# Reading mutations in a minibinder against a lipoprotein carrier

The starting design was a 64-residue minibinder with no reliably predicted position on its target, the outer-membrane lipoprotein carrier protein from Acetobacter.

Target sequence: MVWSGMLSLAGCAGTKKPSDAGRQVQINRVEQYLRTVHLNAVPFTQLWPDGATGMGQLTYSPGYLYLFYQDPPGTELKARGLHAVYKDGQNGSETSMGLAHNPLGLLMGNPIVLSGAVMVTDVRQQPGVLQISLARAANPSQGLVTLTFADSNNTLSLSDIHVTDERRRTLEVHLLQQG

Starting binder: MKKLKLVNIDPFFGPNSIILYYEDEDGKKYHVIIKNGKIVYTDDNPEAEELAEEFIEEHPEYFQ

This is the structural model for those sequences.
Amino acid sequence: MVWSGMLSLAGCAGTKKPSDAGRQVQINRVEQYLRTVHLNAVPFTQLWPDGATGMGQLTYSPGYLYLFYQDPPGTELKARGLHAVYKDGQNGSETSMGLAHNPLGLLMGNPIVLSGAVMVTDVRQQPGVLQISLARAANPSQGLVTLTFADSNNTLSLSDIHVTDERRRTLEVHLLQQG
Amino acid sequence: MKKLKLVNIDPFFGPNSIILYYEDEDGKKYHVIIKNGKIVYTDDNPEAEELAEEFIEEHPEYFQ
């Protein structure tokens, strides 16, 4: 099962695939990171598929994701497990939504497991950078999450989340973390 | 033509953009994308398009 046609999303030029044993080591590092990380109001910028931009703070821990937007003001996404509420600051509406069709759901396990129901479709490396792509094993073409990490002194720091839906529309989130 | 049921609303993939997900009686899935109050994608399903037009009229809170 190979789907690797969206390399433009992650800046993959100059990256290399690890050996099979090295690949599994990197998957294990990312799994442990996602099971233990507590990102608390980390500044982010966001690019929507249509070119619109946004910014705010991102909070993440196992089973929980909160996007608080400063731009567009009043907009929020709060997710627990596979259920989320999206507040639109422009019109004041609140929408209860499932994450089953949204690839963000791939990050919502508690504990997260990067095997079985979640398929790792790609692992790429270059000095100081690790990138991993995730899909739903049962239907890999319905969505993809690509995570990019700064990898310094054997310590991972999440820098980017790219979310691609089944229509190949990509949402890009850039985290402004200090090393 | 099988009856469609609205099963999910996803506003996350763009400001002023909403994806409506429909399923027919056999569980086959269709979606409609609405941007700036206008339907821009229908999965070539005329019933889904008609239901989405009704959604826009019935839920103005999403399109202000």

All structures and changes in binding described here were computed, not measured. Each design added one mutation to the best design so far. Residues belong to the binder unless identified as the target's.

## 1. F12L

The aromatic loop residue F12, whose partners were uncertain, became a smaller leucine. With this mutation, the binder's predicted affinity fell. Its position remained unresolved, so contacts could not explain the loss.

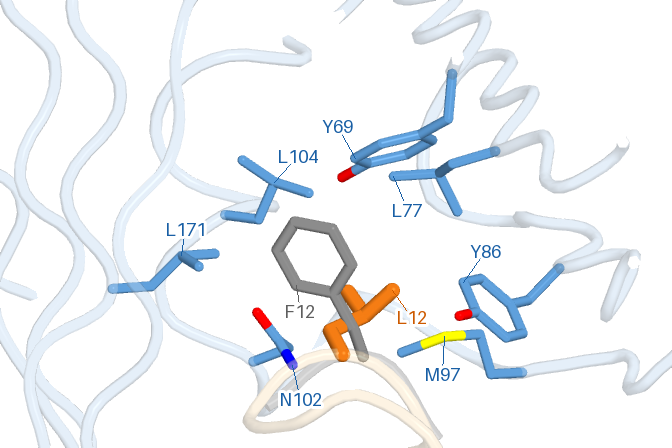
F12L is shown with the old side chain in gray, the new one in orange, and target residues including L77, Y86 and L104 in blue. Here and below, any dashes link polar atoms that lie close in one sampled model; the text follows the consensus of the predictions, so the two can differ.

## 2. I9S

In the first strand, hydrophobic I9 had no assignable contacts and became a small, polar serine. For the I9S variant, predicted affinity declined. No dependable complex emerged, though isoleucine generally suits a strand better than serine does.

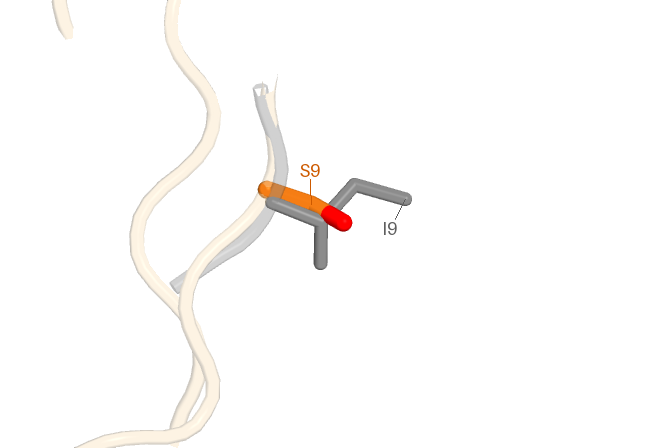
I9S is shown with the old binder laid onto the new pose and no target residue near enough to draw.

## 3. D10Y

D10Y exchanged a first-strand carboxylate, its partners also unknown, for a bulky aromatic ring. In predicted binding, this was a regression from the best design so far. The model could not place this binder reliably either, leaving the cause open.

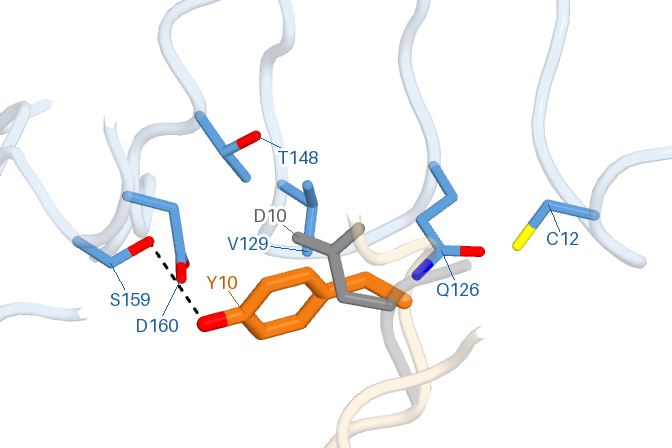
D10Y is shown with the old binder laid onto the new pose, near target residues including Q126, V129 and T148.

## 4. Y62F

Y62F removed the hydroxyl from a loop tyrosine near the C-terminus, whose contacts were undefined. The binder's computed affinity fell with this change. Its placement stayed uncertain, but so small an alteration suggested that the hydroxyl itself was useful.

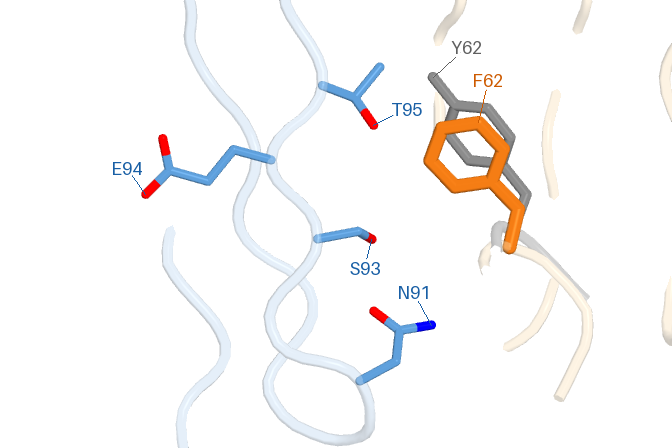
Y62F is shown beside target N91, S93, E94 and T95.

## 5. S17W

S17, a small second-strand residue without established partners, became tryptophan. Modelled affinity declined for this variant. The large ring may have been hard to accommodate, although there was no trustworthy interface to confirm that.

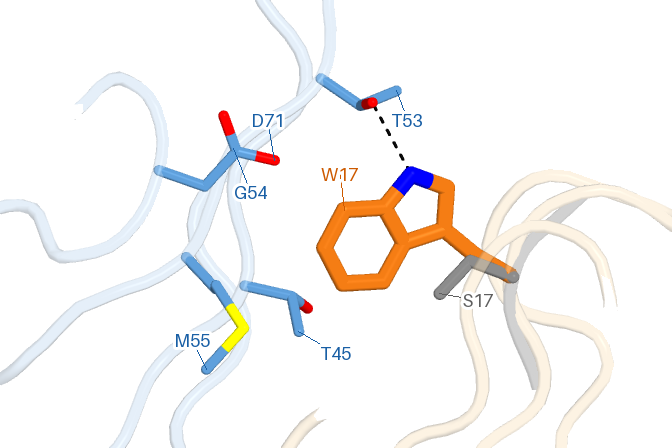
S17W is shown with the old binder laid onto the new pose, near target residues including T53, G54 and M55.

## 6. Q64N

Q64N shortened the terminal residue, which had no known contacts, while keeping its amide. Predicted binding showed essentially no change from the best design so far. The complex was still ill defined, and the starting sequence was retained.

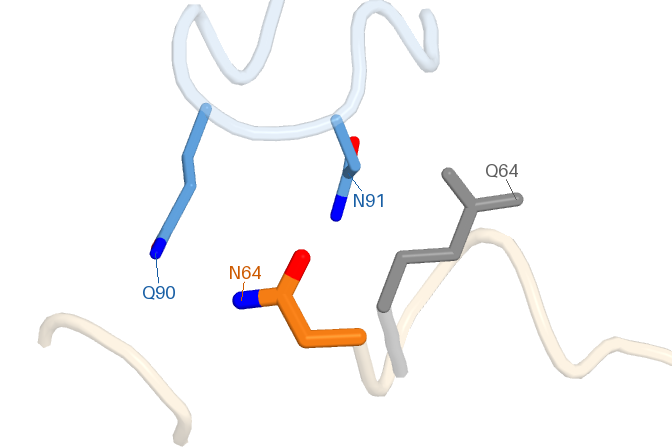
Q64N is shown beside target Q90 and N91.

## 7. I33H

In the third strand, I33 had no assignable partners and became histidine, trading a hydrocarbon for a polar ring. Through this mutation, the binder's predicted affinity rose sharply, and I33H was carried forward.

The binder now had a well-defined position, with H33 resting against target R167 and hydrogen bonding to target R169. Histidine probably suited this charged patch because it offered both a flat packing surface and nitrogens for hydrogen bonds.

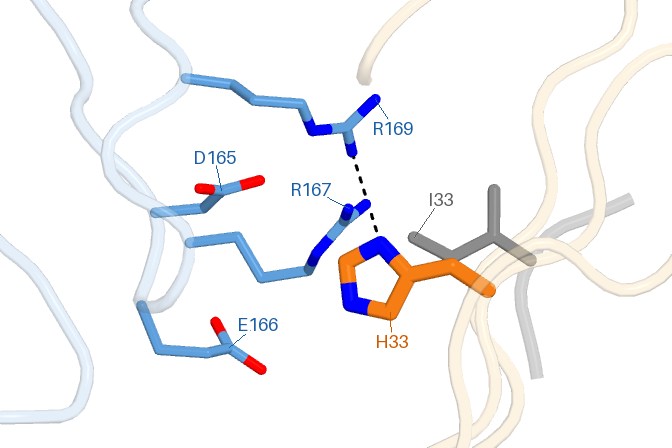
I33H is shown with target D165, E166, R167 and R169.

## 8. Y21V

Y21, in the second strand, lay against target H101 and was replaced by valine. For the Y21V variant, predicted affinity declined relative to the I33H design.

V21 only grazed target H101, and hydrogen bonds from N8 to target H101 and from H33 to target R169 disappeared. Valine favors strands, but it was probably too short to support this target loop.

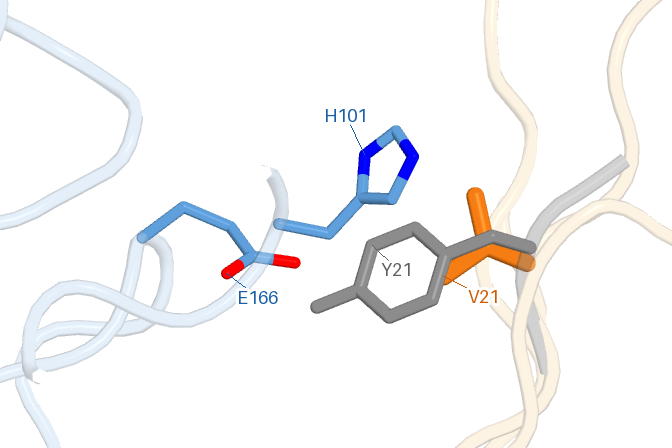
Y21V is shown with target H101 and E166.

## 9. P11A

The loop residue P11, nestled against target Y86, T95 and M97, became alanine. The prediction was a large regression from the best design so far.

The binder no longer had a reliable placement. Proline both supplies a compact nonpolar surface and restricts the backbone, so alanine may have cost packing and loop shape together.

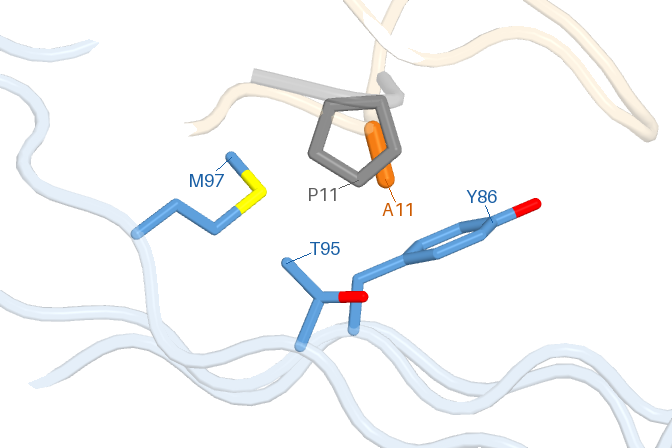
P11A is shown with target Y86, T95 and M97.

## 10. E61K

E61K reversed the charge of a loop residue that only brushed target N91 and S93. With this change, modelled affinity rose, and E61K joined I33H in the best design so far.

K61 lay along target N91, G92 and S93 and hydrogen bonded to the backbone of target G92. Lysine's longer reach and ability to donate hydrogen bonds probably improved the fit. The bond from H33 to target R169 vanished, suggesting that it was dispensable.

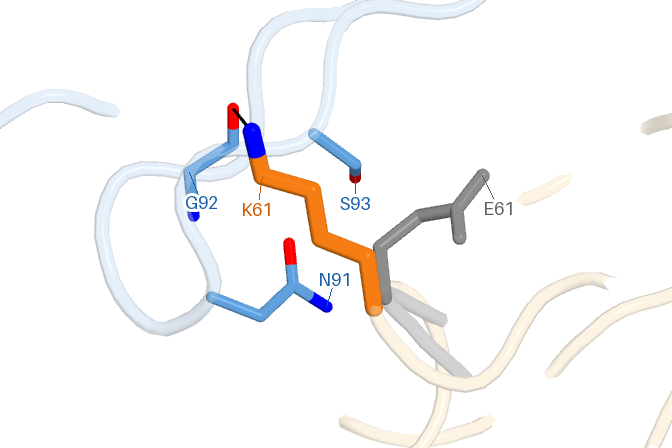
E61K is shown with target N91, G92 and S93.

## 11. Y62M

Y62 leaned on target S93 and hydrogen bonded to target T95, while its backbone bonded to target N91. For the variant with methionine here, predicted affinity declined steeply.

M62 kept only the backbone bond. Elsewhere, K29 gained packing against target H101, but F12 lost its packing with target Y86, and the bonds from N8 to target H101 and Y21 to target E166 broke. Methionine and the earlier phenylalanine both lacked a hydroxyl, consistent with a role for the bond to target T95.

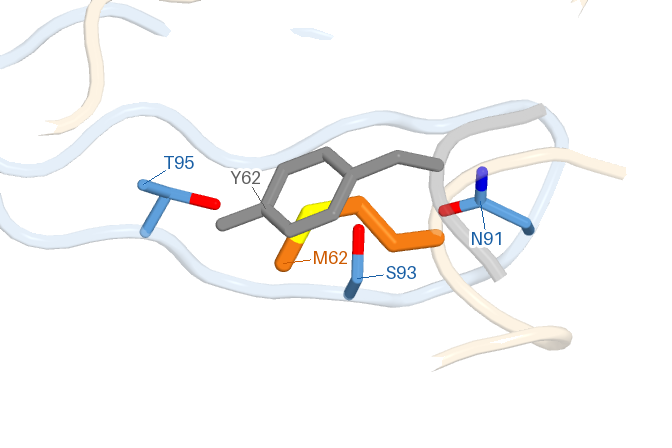
Y62M is shown with target N91, S93 and T95.

## 12. D10N

D10 touched target M97 and hydrogen bonded to target N102, and D10N kept its size while removing its charge. Computed binding showed a severe regression from the best design so far.

The binder's position became uncertain. Asparagine replaces an acceptor oxygen with a donor group, which may have disrupted the pairing with target N102. Together with D10Y, this pointed to a need for the carboxylate.

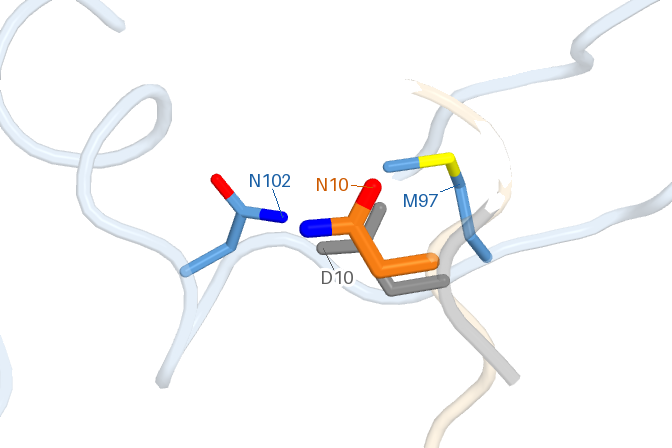
D10N is shown with target M97 and N102.

## 13. Y41L

Y41, in the fourth strand, rested against target R167 and became leucine. This mutation made the binder's predicted affinity fall sharply.

L41 still met target R167, which also gained a hydrogen bond from the T42 backbone and a salt bridge with D43. K29 settled against target H101, while the bonds from N8 to target H101 and Y21 to target E166 were lost. These mixed changes did not readily explain so large a drop, though a flat ring may suit arginine better than a branched chain does.

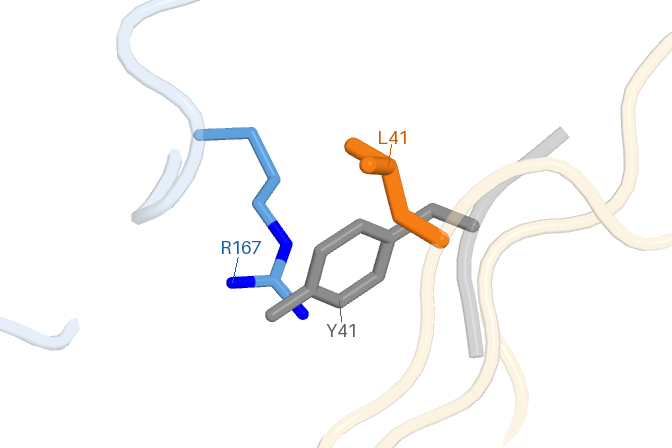
Y41L is shown beside target R167.

## 14. Y21T

Y21, which now both contacted target H101 and hydrogen bonded to target E166, became threonine. For the Y21T variant, modelled affinity declined greatly.

No dependable complex remained. Threonine kept a hydroxyl but held it much closer to the backbone. Like valine, it probably lacked the reach and broad surface of tyrosine.

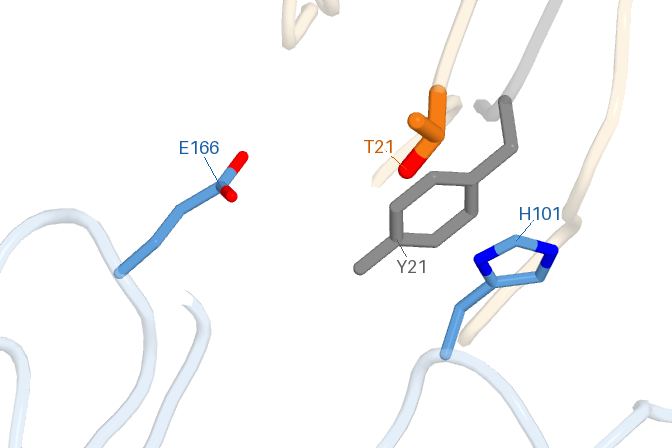
Y21T is shown with target H101 and E166.

## 15. F12M

F12 sat among target L67, L77, Y86, M97, L104 and L171, with its backbone hydrogen bonded to target W48. Replacing it with methionine gave a large predicted regression from the best design so far.

The model could no longer settle on a binding position. Since leucine had also scored below phenylalanine, hydrophobicity alone seemed insufficient, and this pocket probably favored a broad, rigid ring.

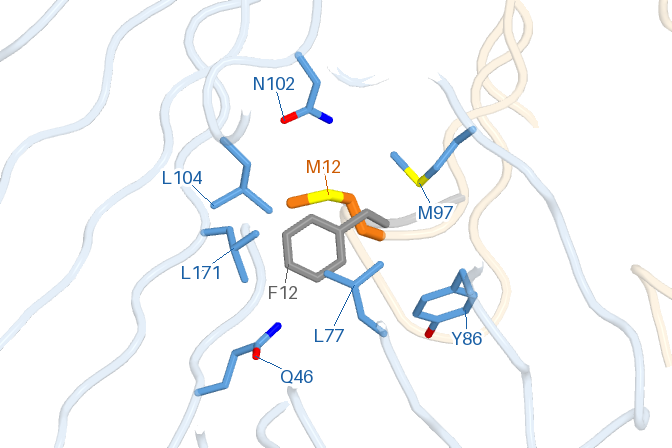
F12M is shown among target residues including L77, Y86, M97, L104 and L171.

## 16. P11W

P11W put a large indole where proline met target Y86, T95 and M97. With this mutation, the binder's computed affinity fell steeply.

New contacts could not be assigned with confidence. Both a smaller and a larger replacement had now fared badly, suggesting that proline's particular shape and backbone constraint mattered.

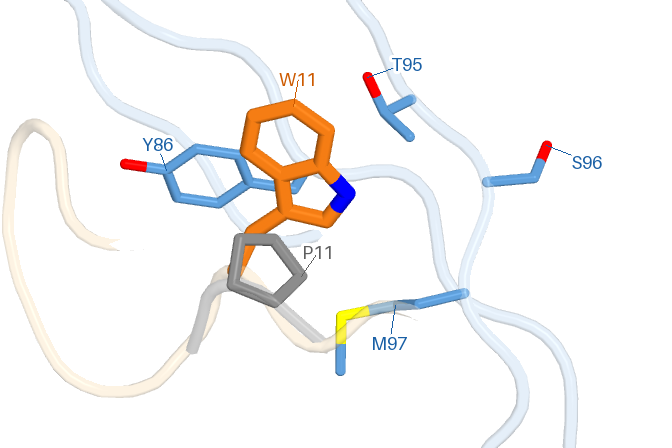
P11W is shown with target Y86, T95, S96 and M97.

## 17. K29E

K29, in the third strand, made only glancing contact with target H101 and became the oppositely charged glutamate. For the K29E variant, predicted affinity improved, and the mutation was kept.

E29 pressed against target H101 and hydrogen bonded to it, plausibly because a carboxylate readily accepts a bond from histidine. N8 also gained packing against target H101, and S17 bonded to target R169. Target E166 lost its bond with Y21 but gained one with H33, so the benefit may have been spread across the interface.

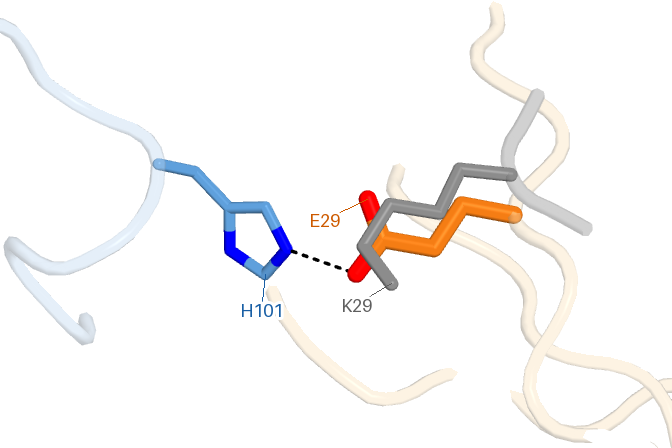
K29E is shown beside target H101.

## The best design and what the target favors

The best design overall combined K29E, I33H and E61K. Its predicted binding was far better than that of the start, and its interface was modelled with confidence.

Final binder: MKKLKLVNIDPFFGPNSIILYYEDEDGKEYHVHIKNGKIVYTDDNPEAEELAEEFIEEHPKYFQ

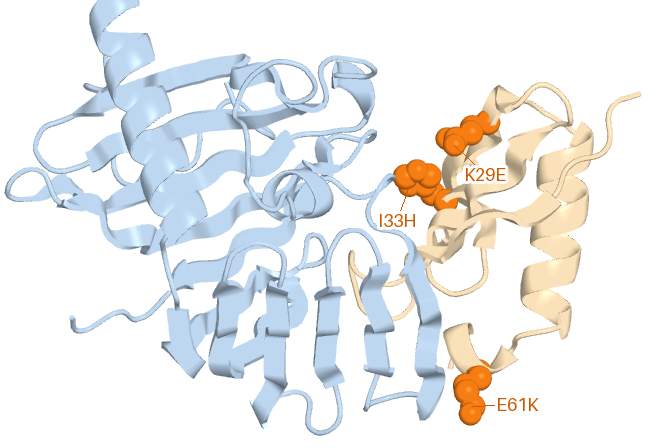
The whole final complex is shown with the target in pale blue, the binder in pale orange, and the K29E, I33H and E61K side chains as orange spheres.

At the hydrophobic center, the predictions favored a carboxylate at D10 facing target N102, proline at P11 against target Y86 and T95, and an aromatic ring at F12 in the target's leucine-rich pocket. Neighboring I9 lay against target T95 and was preferred to serine. F13, reaching target V163 and L171, and P15, against target W48 and A52, extended this surface but were never varied.

Around that center, the predictions favored polar side chains able to reach their partners: E29 and Y21 at target H101, H33 at target E166 and R167, and Y41 at target R167. Near the C-terminus, they favored the hydroxyl-bearing Y62 at target T95 and the long K61 along target G92 and S93, where its packing persisted although its hydrogen bond did not.

The predictions argued against neutralizing D10, replacing P11, putting a bulky ring at S17, or exchanging the rings of F12, Y21, Y41 and Y62 for smaller or more flexible side chains. They favored keeping those residues while matching the surrounding side chains to the target's polar surface.